The starting design was a 69-residue minibinder that laid two helices and a C-terminal tail against its target, the gammaproteobacterial flavodoxin YqcA.

Target sequence: MAQIGIFVGTVYGNALLVAEEAENILKDRGHEVKVFEDATLESWLDYREQTVLVVTSTTGQGQLPDSIVPLYAALREKGGYQPALRYGVIALGDSSYPNFCAGGHLFDALLQEIGAKRLGDVLDVDAVEHPEPEVISCPWVEAWADLVDAQ

Starting binder sequence: SIREARRERARQGFPRALEFQKKKYERIVREYLEGKISEEEYREKMEKLKRRVERMLEAFARGPEFVQQ

Folding the sequences together gives this model.
């Protein structure tokens, strides 16, 4: 049993839908799970020795959506070193754009810089190939849950 | 064109995104009426949902192709 925080950046709610499906899968595995929208650094730091899943969309310019930018900025400026944190990333995007899924990869790069351990690879979810992102993200979360369980 | 394809994907996807929010609205109401959440929890969840839908509508009006998804 793990304590898992799912942190969401979304414009149209697709990342929230993906996060809520992930929440269901992880709860069914017996984990304690909470989904955060518009989260603060304080909420994140409750999980700094636990497990986090970041689920975020990407703007057309390749940036994080406004709803998660404050968390990203606070982590970068005030979050500190977090070597006990385990995490995963689901990056939503559209491969017709030059900065495909860059938002999630920005978050991944930050978490690497602060010493966190990624479980598995970043999942890139392409709107061109998967107009319903949960179709690809749900099997990924089942596999990621196996990695969480092996900790 | 690429731009036209991006706009078409957004136009097809946005009603689905709104339908997801409508389903969340209905779930929050049901949970409140069934006594599963307090009035305070109900108000907090509804305020969050309202803010989210407002941001979604503003982003779509500004230019739906300016968001990858």
């Amino acid at each position: 049993m793990a304590q898992i925080g799912i942190f969401v950046g979304t414009v149209y709610g697709n990342a929230l839908l993906v996060a809520e499906e992930a929440e269901n899968i992880l709860k069914d595995r017996g984990h304690e799970v909470k989904v955060f929208e518009d989260a603060t650094l304080e909420s994140w730091l409750d999980y700094r020795e636990q497990t986090v899943l970041v689920v975020t969309s990407t703007t057309g310019q390749g940036q994080l959506p406004d709803s998660i930018v404050p968390l990203y900025a606070a982590l970068r400026e005030k979050g500190g070193y977090q070597p006990a944190l385990r995490y995963g990333v689901i990056a939503l995007g559209d491969s017709s754009y030059p900065n495909f899924c860059a938002g999630g990869h920005l978050f991944d790069a930050l978490l690497q810089e602060i010493g966190a351990k990624r479980l598995g690879d970043v999942l890139d979810v392409d709107a061109v190939e998967h107009p319903e992102p949960e179709v690809i993200s749900c099997p990924w979360v089942e596999a990621w849950a196996d990695l969480v369980d092996a900790q | 064109s690429i731009r036209e394809a991006r706009r078409e994907r957004a136009r097809q996807g946005f009603p689905r995104a709104l339908e997801f929010q409508k389903k969340k609205y209905e779930r929050i109401v049901r949970e409140y009426l069934e006594g599963k959440i307090s009035e305070e929890e109900y108000r907090e969840k509804m305020e969050k949902l309202k803010r989210r839908v407002e941001r979604m509508l503003e982003a779509f009006a500004r230019g739906p192709e300016f968001v990858q998804q």

On binder helix 1, Arg6 and Arg9 engaged the target loop spanning Asp94 to Tyr97. Binder Phe14, Met56, Ala59, Phe60 and Val67 gathered around target Tyr12, while the tail ended with Gln68 and Gln69 hydrogen-bonded to the target's backbone. All structures and binding effects described here were computed and would need experimental confirmation. Every substitution was made in the binder, starting from the best design so far.

## Mutant 1

Pro15 to Leu, Met56 to His and Phe66 to Asn were combined. Pro15 had no lasting target contact, Met56 lay against target Tyr12, and Phe66 shared a backbone hydrogen bond with target Gly60. This form was predicted to perform better than the starting design and was carried forward. His56 touched target Tyr12 and Gly13, while Asn66 kept the backbone bond and added packing against target Gly60 and Tyr97. A closer fit or removal of a helical proline may have helped.

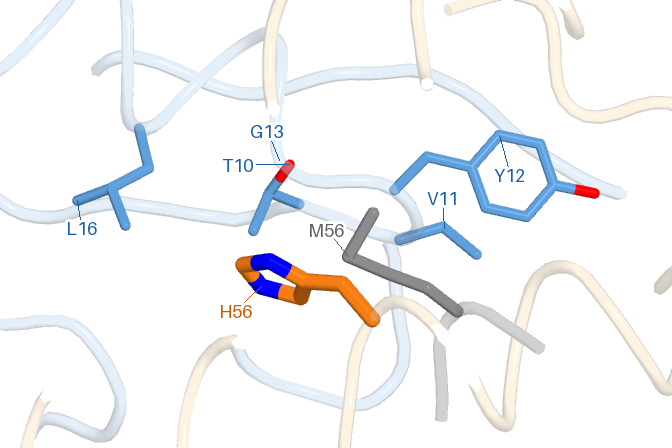
Met56 to His near target Tyr12 and Gly13, with the old side chain gray, the new one orange and target residues blue. Only one of the repeated predictions is pictured each time, with dashes for its possible hydrogen bonds; the description keeps to bonds found in a majority of the models.

## Mutant 2

Ala10 to Val and Gly13 to Ser replaced residues that grazed target Tyr12 and Asn14, respectively, and Asn66 to Tyr replaced one resting on target Gly60 and Tyr97. The sequence was predicted to bind more loosely. Val10 met target Tyr12 and Ser13 hydrogen-bonded to target Asn14, but Tyr66 kept only its backbone bond. The lost tail packing may have outweighed these gains.

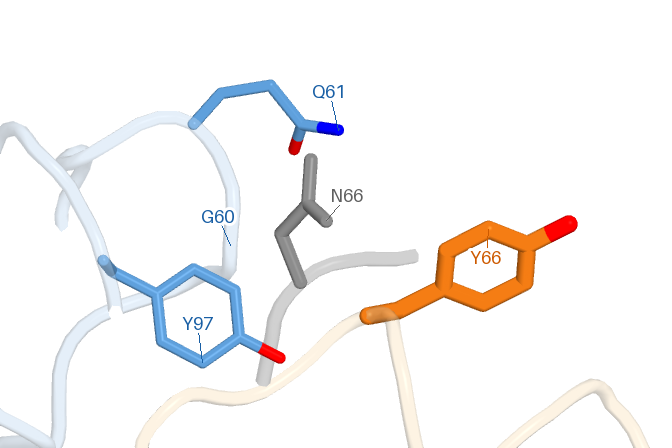
Asn66 to Tyr beside target Gly60, Gln61 and Tyr97.

## Mutant 3

Ala59 to Leu and Asn66 to Leu, at contacts with target Tyr12 and Tyr97, accompanied Gln69 to Trp. Gln69 had hydrogen-bonded to the backbone of target Gly93 and Val125. Predicted affinity was lower than for the best design so far. Trp69 packed broadly but lost those bonds, Leu66 lost its packing, and Leu59 shifted to target Val11. Added nonpolar surface apparently could not replace the amides.

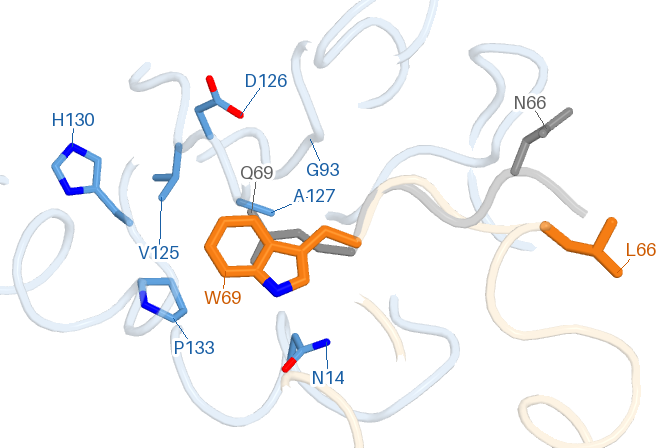
Gln69 to Trp and Asn66 to Leu, with target Asn14, Gly93 and Val125.

## Mutant 4

Arg55 to Asp, Ala59 to Gly and Phe60 to Tyr altered helix 2. Arg55 had formed a salt bridge with target Asp38, and the others had flanked target Tyr12. The prediction was for essentially unaltered binding, and the mutant was not adopted. Tyr60 stayed against target Tyr12, while Asp55 and Gly59 only brushed target Val11. The salt bridge therefore seemed dispensable.

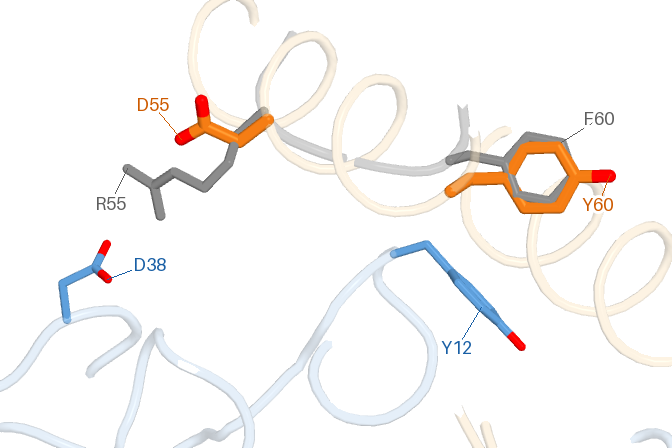
Phe60 to Tyr and Arg55 to Asp, with target Tyr12 and Asp38.

## Mutant 5

His56 to Met, Val67 to Asn and Gln69 to Tyr came next. His56 and Val67 had bordered target Tyr12, and Gln69 had bonded to target Gly93 and Val125. The mutant was modelled as much the weaker binder. Met56 preserved its packing and Asn67 hydrogen-bonded to target Tyr12, while the Tyr69 side chain bonded to the backbone of target His130 instead. Losing the glutamine's bonds and placing a polar group at a hydrophobic contact were both plausible costs.

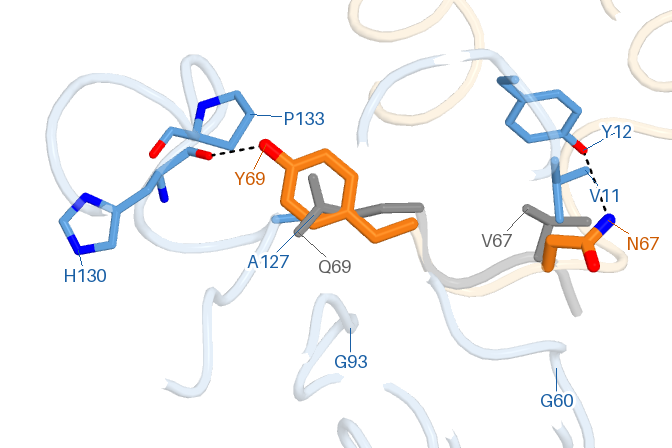
Gln69 to Tyr and Val67 to Asn, with target Tyr12, Gly93 and His130.

## Mutant 6

Ala10 to Arg and Asn66 to Met, near target Tyr12 and Gly60, joined Gln68 to Thr. The Gln68 side chain had hydrogen-bonded to the backbone of target Asp94, Asn99 and Cys101. Together the substitutions weakened predicted binding. Arg10 reached target Tyr12, but Met66 barely engaged, and Thr68 contacted only target Thr58 and Tyr97. Threonine was probably too short to reach the glutamine's partners.

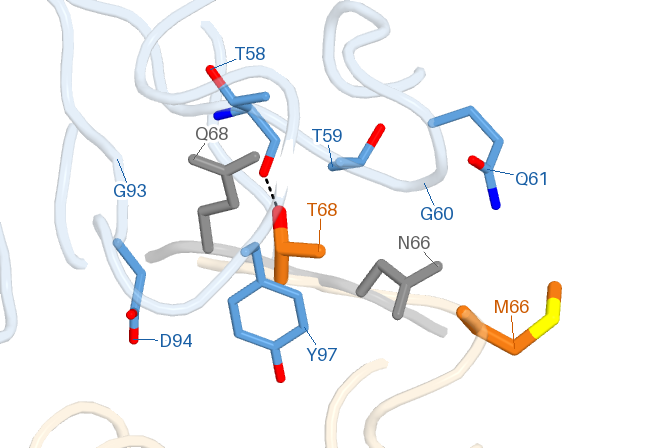
Gln68 to Thr and Asn66 to Met, with target Thr58, Gly60, Asp94 and Tyr97.

## Mutant 7

The substitutions were Arg9 to Met, Arg55 to Ala and Glu65 to Val. Arg9 had paired with target Asp94 and hydrogen-bonded to Ser96, Arg55 had paired with target Asp38, and Glu65 had shared a backbone bond with target Gly60. This form was predicted to perform far worse. It could not be placed reliably on the target, so its contacts were unknown. Since mutant 4 had tolerated losing Arg55, suspicion fell more on the loss of Arg9 or Glu65.

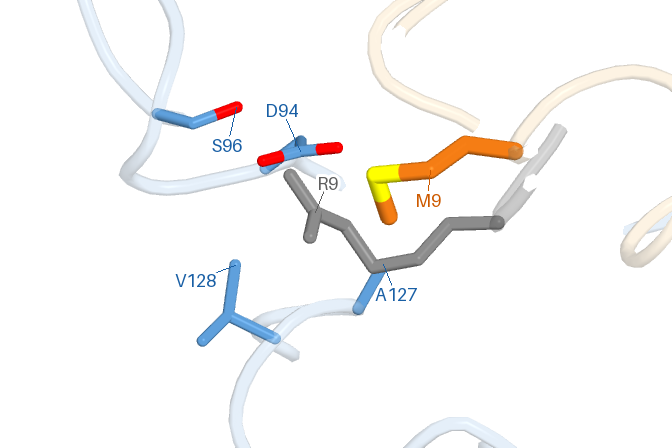
Arg9 to Met, with target Asp94, Ser96, Ala127 and Val128.

## Mutant 8

Arg16 to Ala was combined with Arg55 to Pro and Ala59 to Gly. Arg16 had engaged target Pro131, Glu132 and Glu134, while Arg55 and Ala59 had met target Asp38 and Tyr12. The sequence was predicted to bind far more loosely. All three new residues made only glancing contact. Alanine could not reach the acidic patch, and proline probably disturbed helix 2.

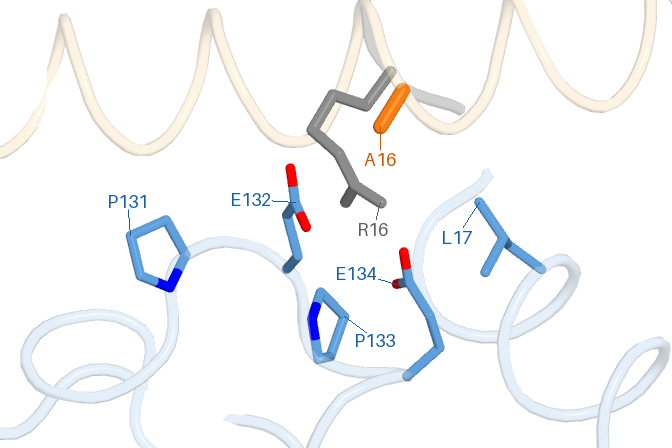
Arg16 to Ala near target Leu17, Pro131, Glu132 and Glu134.

## Mutant 9

Gly13 to Tyr, Gln68 to Leu and Gln69 to Tyr replaced a residue skimming target Asn14 and both glutamines bonded to the target's backbone. Computed affinity was far lower. Tyr13 packed widely around target His130 and Tyr69 hydrogen-bonded to target Asp94, but Leu68 merely rested on target Thr58 and Thr59. Binder Asn66 also lost its backbone bond, suggesting that the tail's polar network had unravelled.

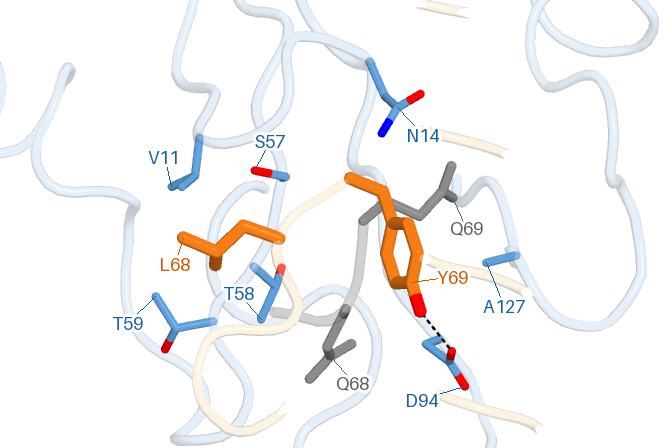
Gln69 to Tyr and Gln68 to Leu, with target Thr58, Thr59, Asp94 and Ala127.

## Mutant 10

Glu65 to Tyr and Asn66 to Tyr changed residues backbone-bonded to target Gly60, and Gln68 to Asn shortened the side chain bonded to target Asp94, Asn99 and Cys101. The calculation indicated impaired binding. Both tyrosines scarcely met the target, and Asn68 lay against target Gly93 and Asp94 without hydrogen bonds. An amide alone appeared insufficient without glutamine's length.

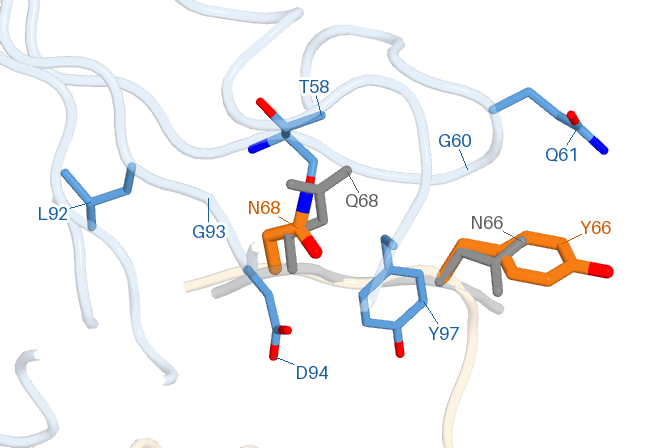
Gln68 to Asn and Asn66 to Tyr, with target Gly60, Gly93 and Asp94.

## Mutant 11

Ala17 to Val, Phe20 to Tyr and Arg52 to Gln were introduced together. Ala17 had touched target Gly13, Phe20 had covered target Leu17, Glu20 and Glu21, and Arg52 had formed salt bridges with target Glu20 and Glu37. The mutant was predicted to be the stronger binder and became the best design so far.

Val17 extended its packing to target Asn14, Tyr20 hydrogen-bonded to target Glu20, and Gln52 hydrogen-bonded to target Glu37 while staying against Leu16. Neutral hydrogen-bond donors may have suited this mixture of leucines and carboxylates, although no substitution could be credited individually.

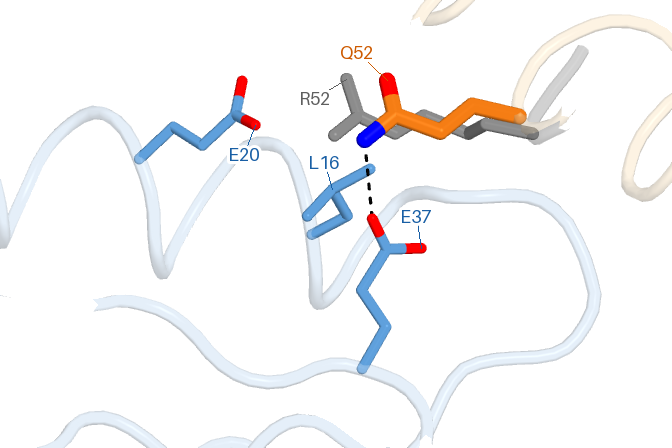
Arg52 to Gln beside target Leu16, Glu20 and Glu37.

## Mutant 12

Gly13 to Thr, Arg16 to Tyr and Asn66 to Tyr altered residues lying by target Asn14, Glu132 and Gly60, respectively. The substitutions were computed to weaken binding. Thr13 gained nothing, Tyr16 exchanged a hydrogen bond to target Pro131 for one to Glu134, and Tyr66 again lost the asparagine's packing. Binder Tyr20 also switched its bond from target Glu20 to Glu21, so several small disruptions may have added up.

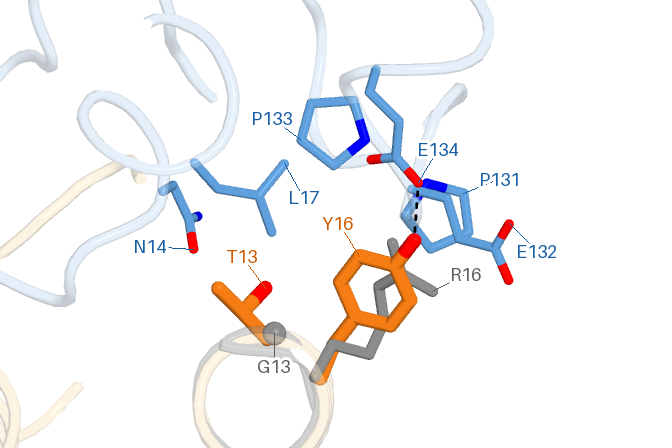
Arg16 to Tyr and Gly13 to Thr, with target Asn14, Pro131 and Glu134.

## Mutant 13

Arg6 to Lys, Arg9 to Pro and Tyr20 to Ile all fell in helix 1. Both arginines had hydrogen-bonded to target Ser96, Arg9 had paired with target Asp94, and Tyr20 had bonded to target Glu20. This form was expected to perform far worse, and no dependable bound arrangement emerged. As in mutant 7, the Arg9 salt bridge was no longer possible, and proline may also have distorted the helix.

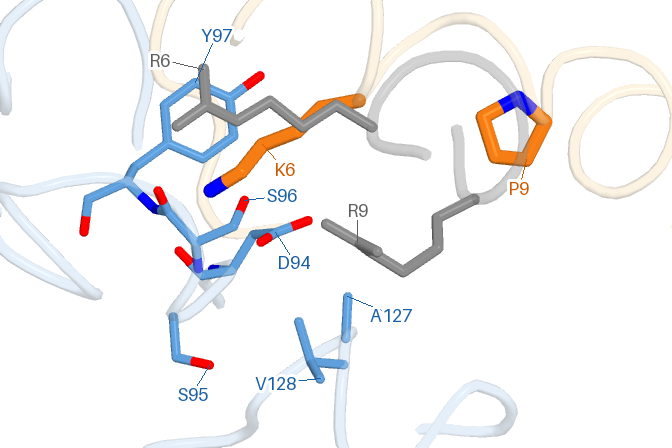
Arg9 to Pro and Arg6 to Lys, overlaid on the earlier design's pose, with target Asp94, Ser96 and Tyr97.

## Mutant 14

Arg16 to His, Tyr20 to Met and Gln68 to Trp replaced residues hydrogen-bonded to target Pro131, Glu20 and the Asp94 loop, respectively. The sequence was modelled as binding more loosely. His16 bonded to target Glu134, Met20 retained only target Leu17, and Trp68 moved onto target Tyr12. Binder Gln69 took over some of the vacated contacts, suggesting that the indole was too large for the original site.

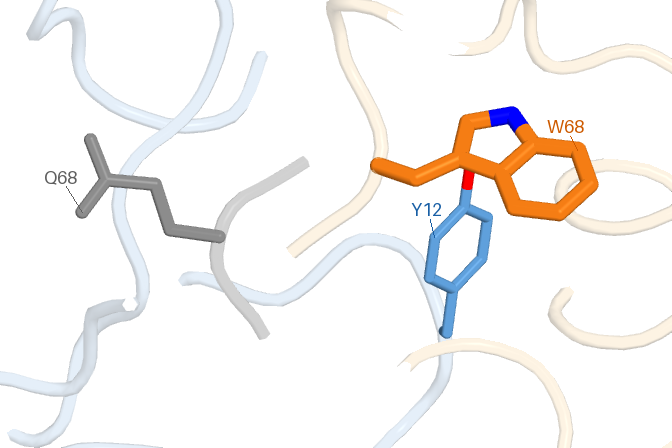
Gln68 to Trp beside target Tyr12, with the old binder overlaid on the new pose.

## Mutant 15

Arg6 to Tyr, Arg16 to His and Ala59 to Phe changed contacts with target Ser96, Pro131 and Tyr12, respectively. Predicted affinity was lower. Tyr6 lost the bond to the target Ser96 side chain, His16 traded target Pro131 for Glu134, and Phe59 touched only target Val11. Binder Asn66 lost its packing too, perhaps because the new rings shifted the tail.

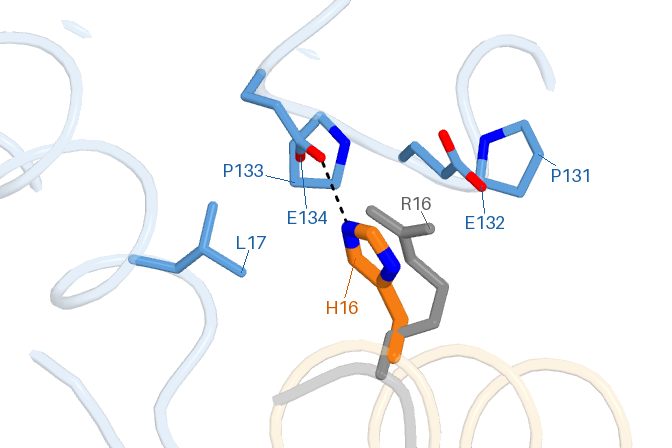
Arg16 to His near target Pro131, Glu132 and Glu134.

## Mutant 16

Tyr20 to Lys, Tyr42 to Phe and Gln69 to Tyr were combined. Tyr20 had bonded to target Glu20 and Gln69 to target Gly93 and Val125, whereas Tyr42 had no persistent contact. Modelling pointed to impaired binding. Phe42 remained unengaged, and Lys20 touched target Leu17 without forming a salt bridge. Tyr69 reached the backbone of target His130 and Pro131, which seemed poor compensation for the lost bonds.

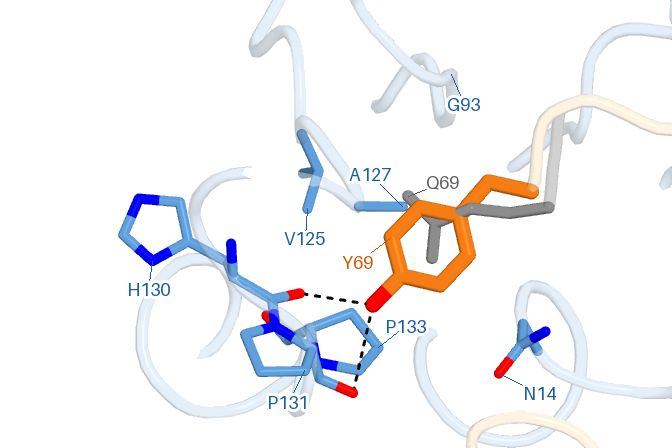
Gln69 to Tyr among target Gly93, Val125, His130 and Pro131.

## Mutant 17

The substitutions were Arg11 to Glu, Lys48 to Arg and Ala59 to Gly. Arg11 had no stable contact, Lys48 had grazed target Val35 and Glu37, and Ala59 had rested on target Val11 and Tyr12. The mutant was predicted to bind neither more strongly nor more weakly and was not retained. Glu11 stayed unengaged, and Arg48 and Gly59 made only marginal contact. As in mutant 4, the Ala59 methyl group appeared to contribute little.

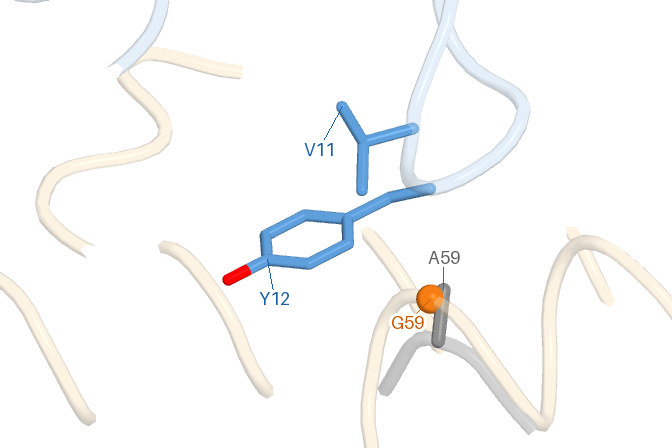
Ala59 to Gly beside target Val11 and Tyr12.

## The best design and what the predictions favored

Mutant 11 was the best design overall, carrying Pro15 to Leu, Ala17 to Val, Phe20 to Tyr, Arg52 to Gln, Met56 to His and Phe66 to Asn. It was predicted to bind far better than the starting design, with a confidently modelled interface.

Final binder sequence: SIREARRERARQGFLRVLEYQKKKYERIVREYLEGKISEEEYREKMEKLKRQVERHLEAFARGPENVQQ

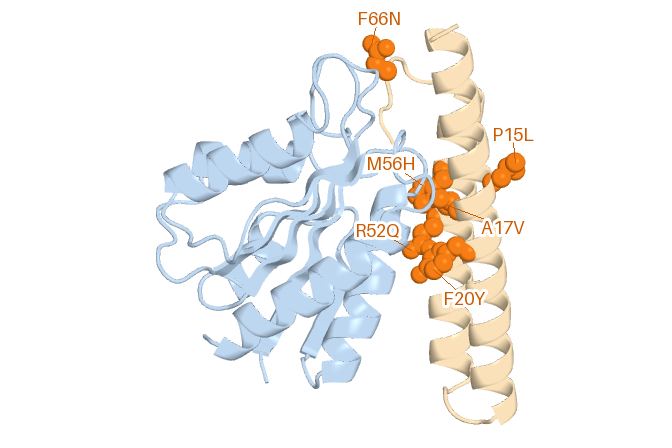
The final complex, with the target pale blue, the binder pale orange and side chains that differ from the start as orange spheres.

Because substitutions always came in groups, preferences at single positions remained inferences. The predictions favored a tail of amides fitted against the target's loops: Asn66 at target Gly60, Gln68 reaching the backbone of target Asp94, Asn99 and Cys101, and Gln69 that of target Gly93 and Val125. On helix 1, they favored keeping Arg6 and Arg9 at the target's Asp94 loop and Arg16 by target Pro131 and Glu132. Binder Phe14, His56, Phe60 and Val67 supplied rings and nonpolar surface around target Tyr12. The compact Val17 fitted against target Gly13 and Asn14, and the neutral donors Tyr20 and Gln52 met target Glu20 and Glu37.

Binder position 55 tolerated a charge reversal, and position 59 accepted alanine or glycine. The predictions disfavored mutants that put proline into a helix, removed the interface arginines of helix 1, shortened Gln68, or exchanged the tail's amides for aromatic or hydrophobic side chains, even when these touched more of the target.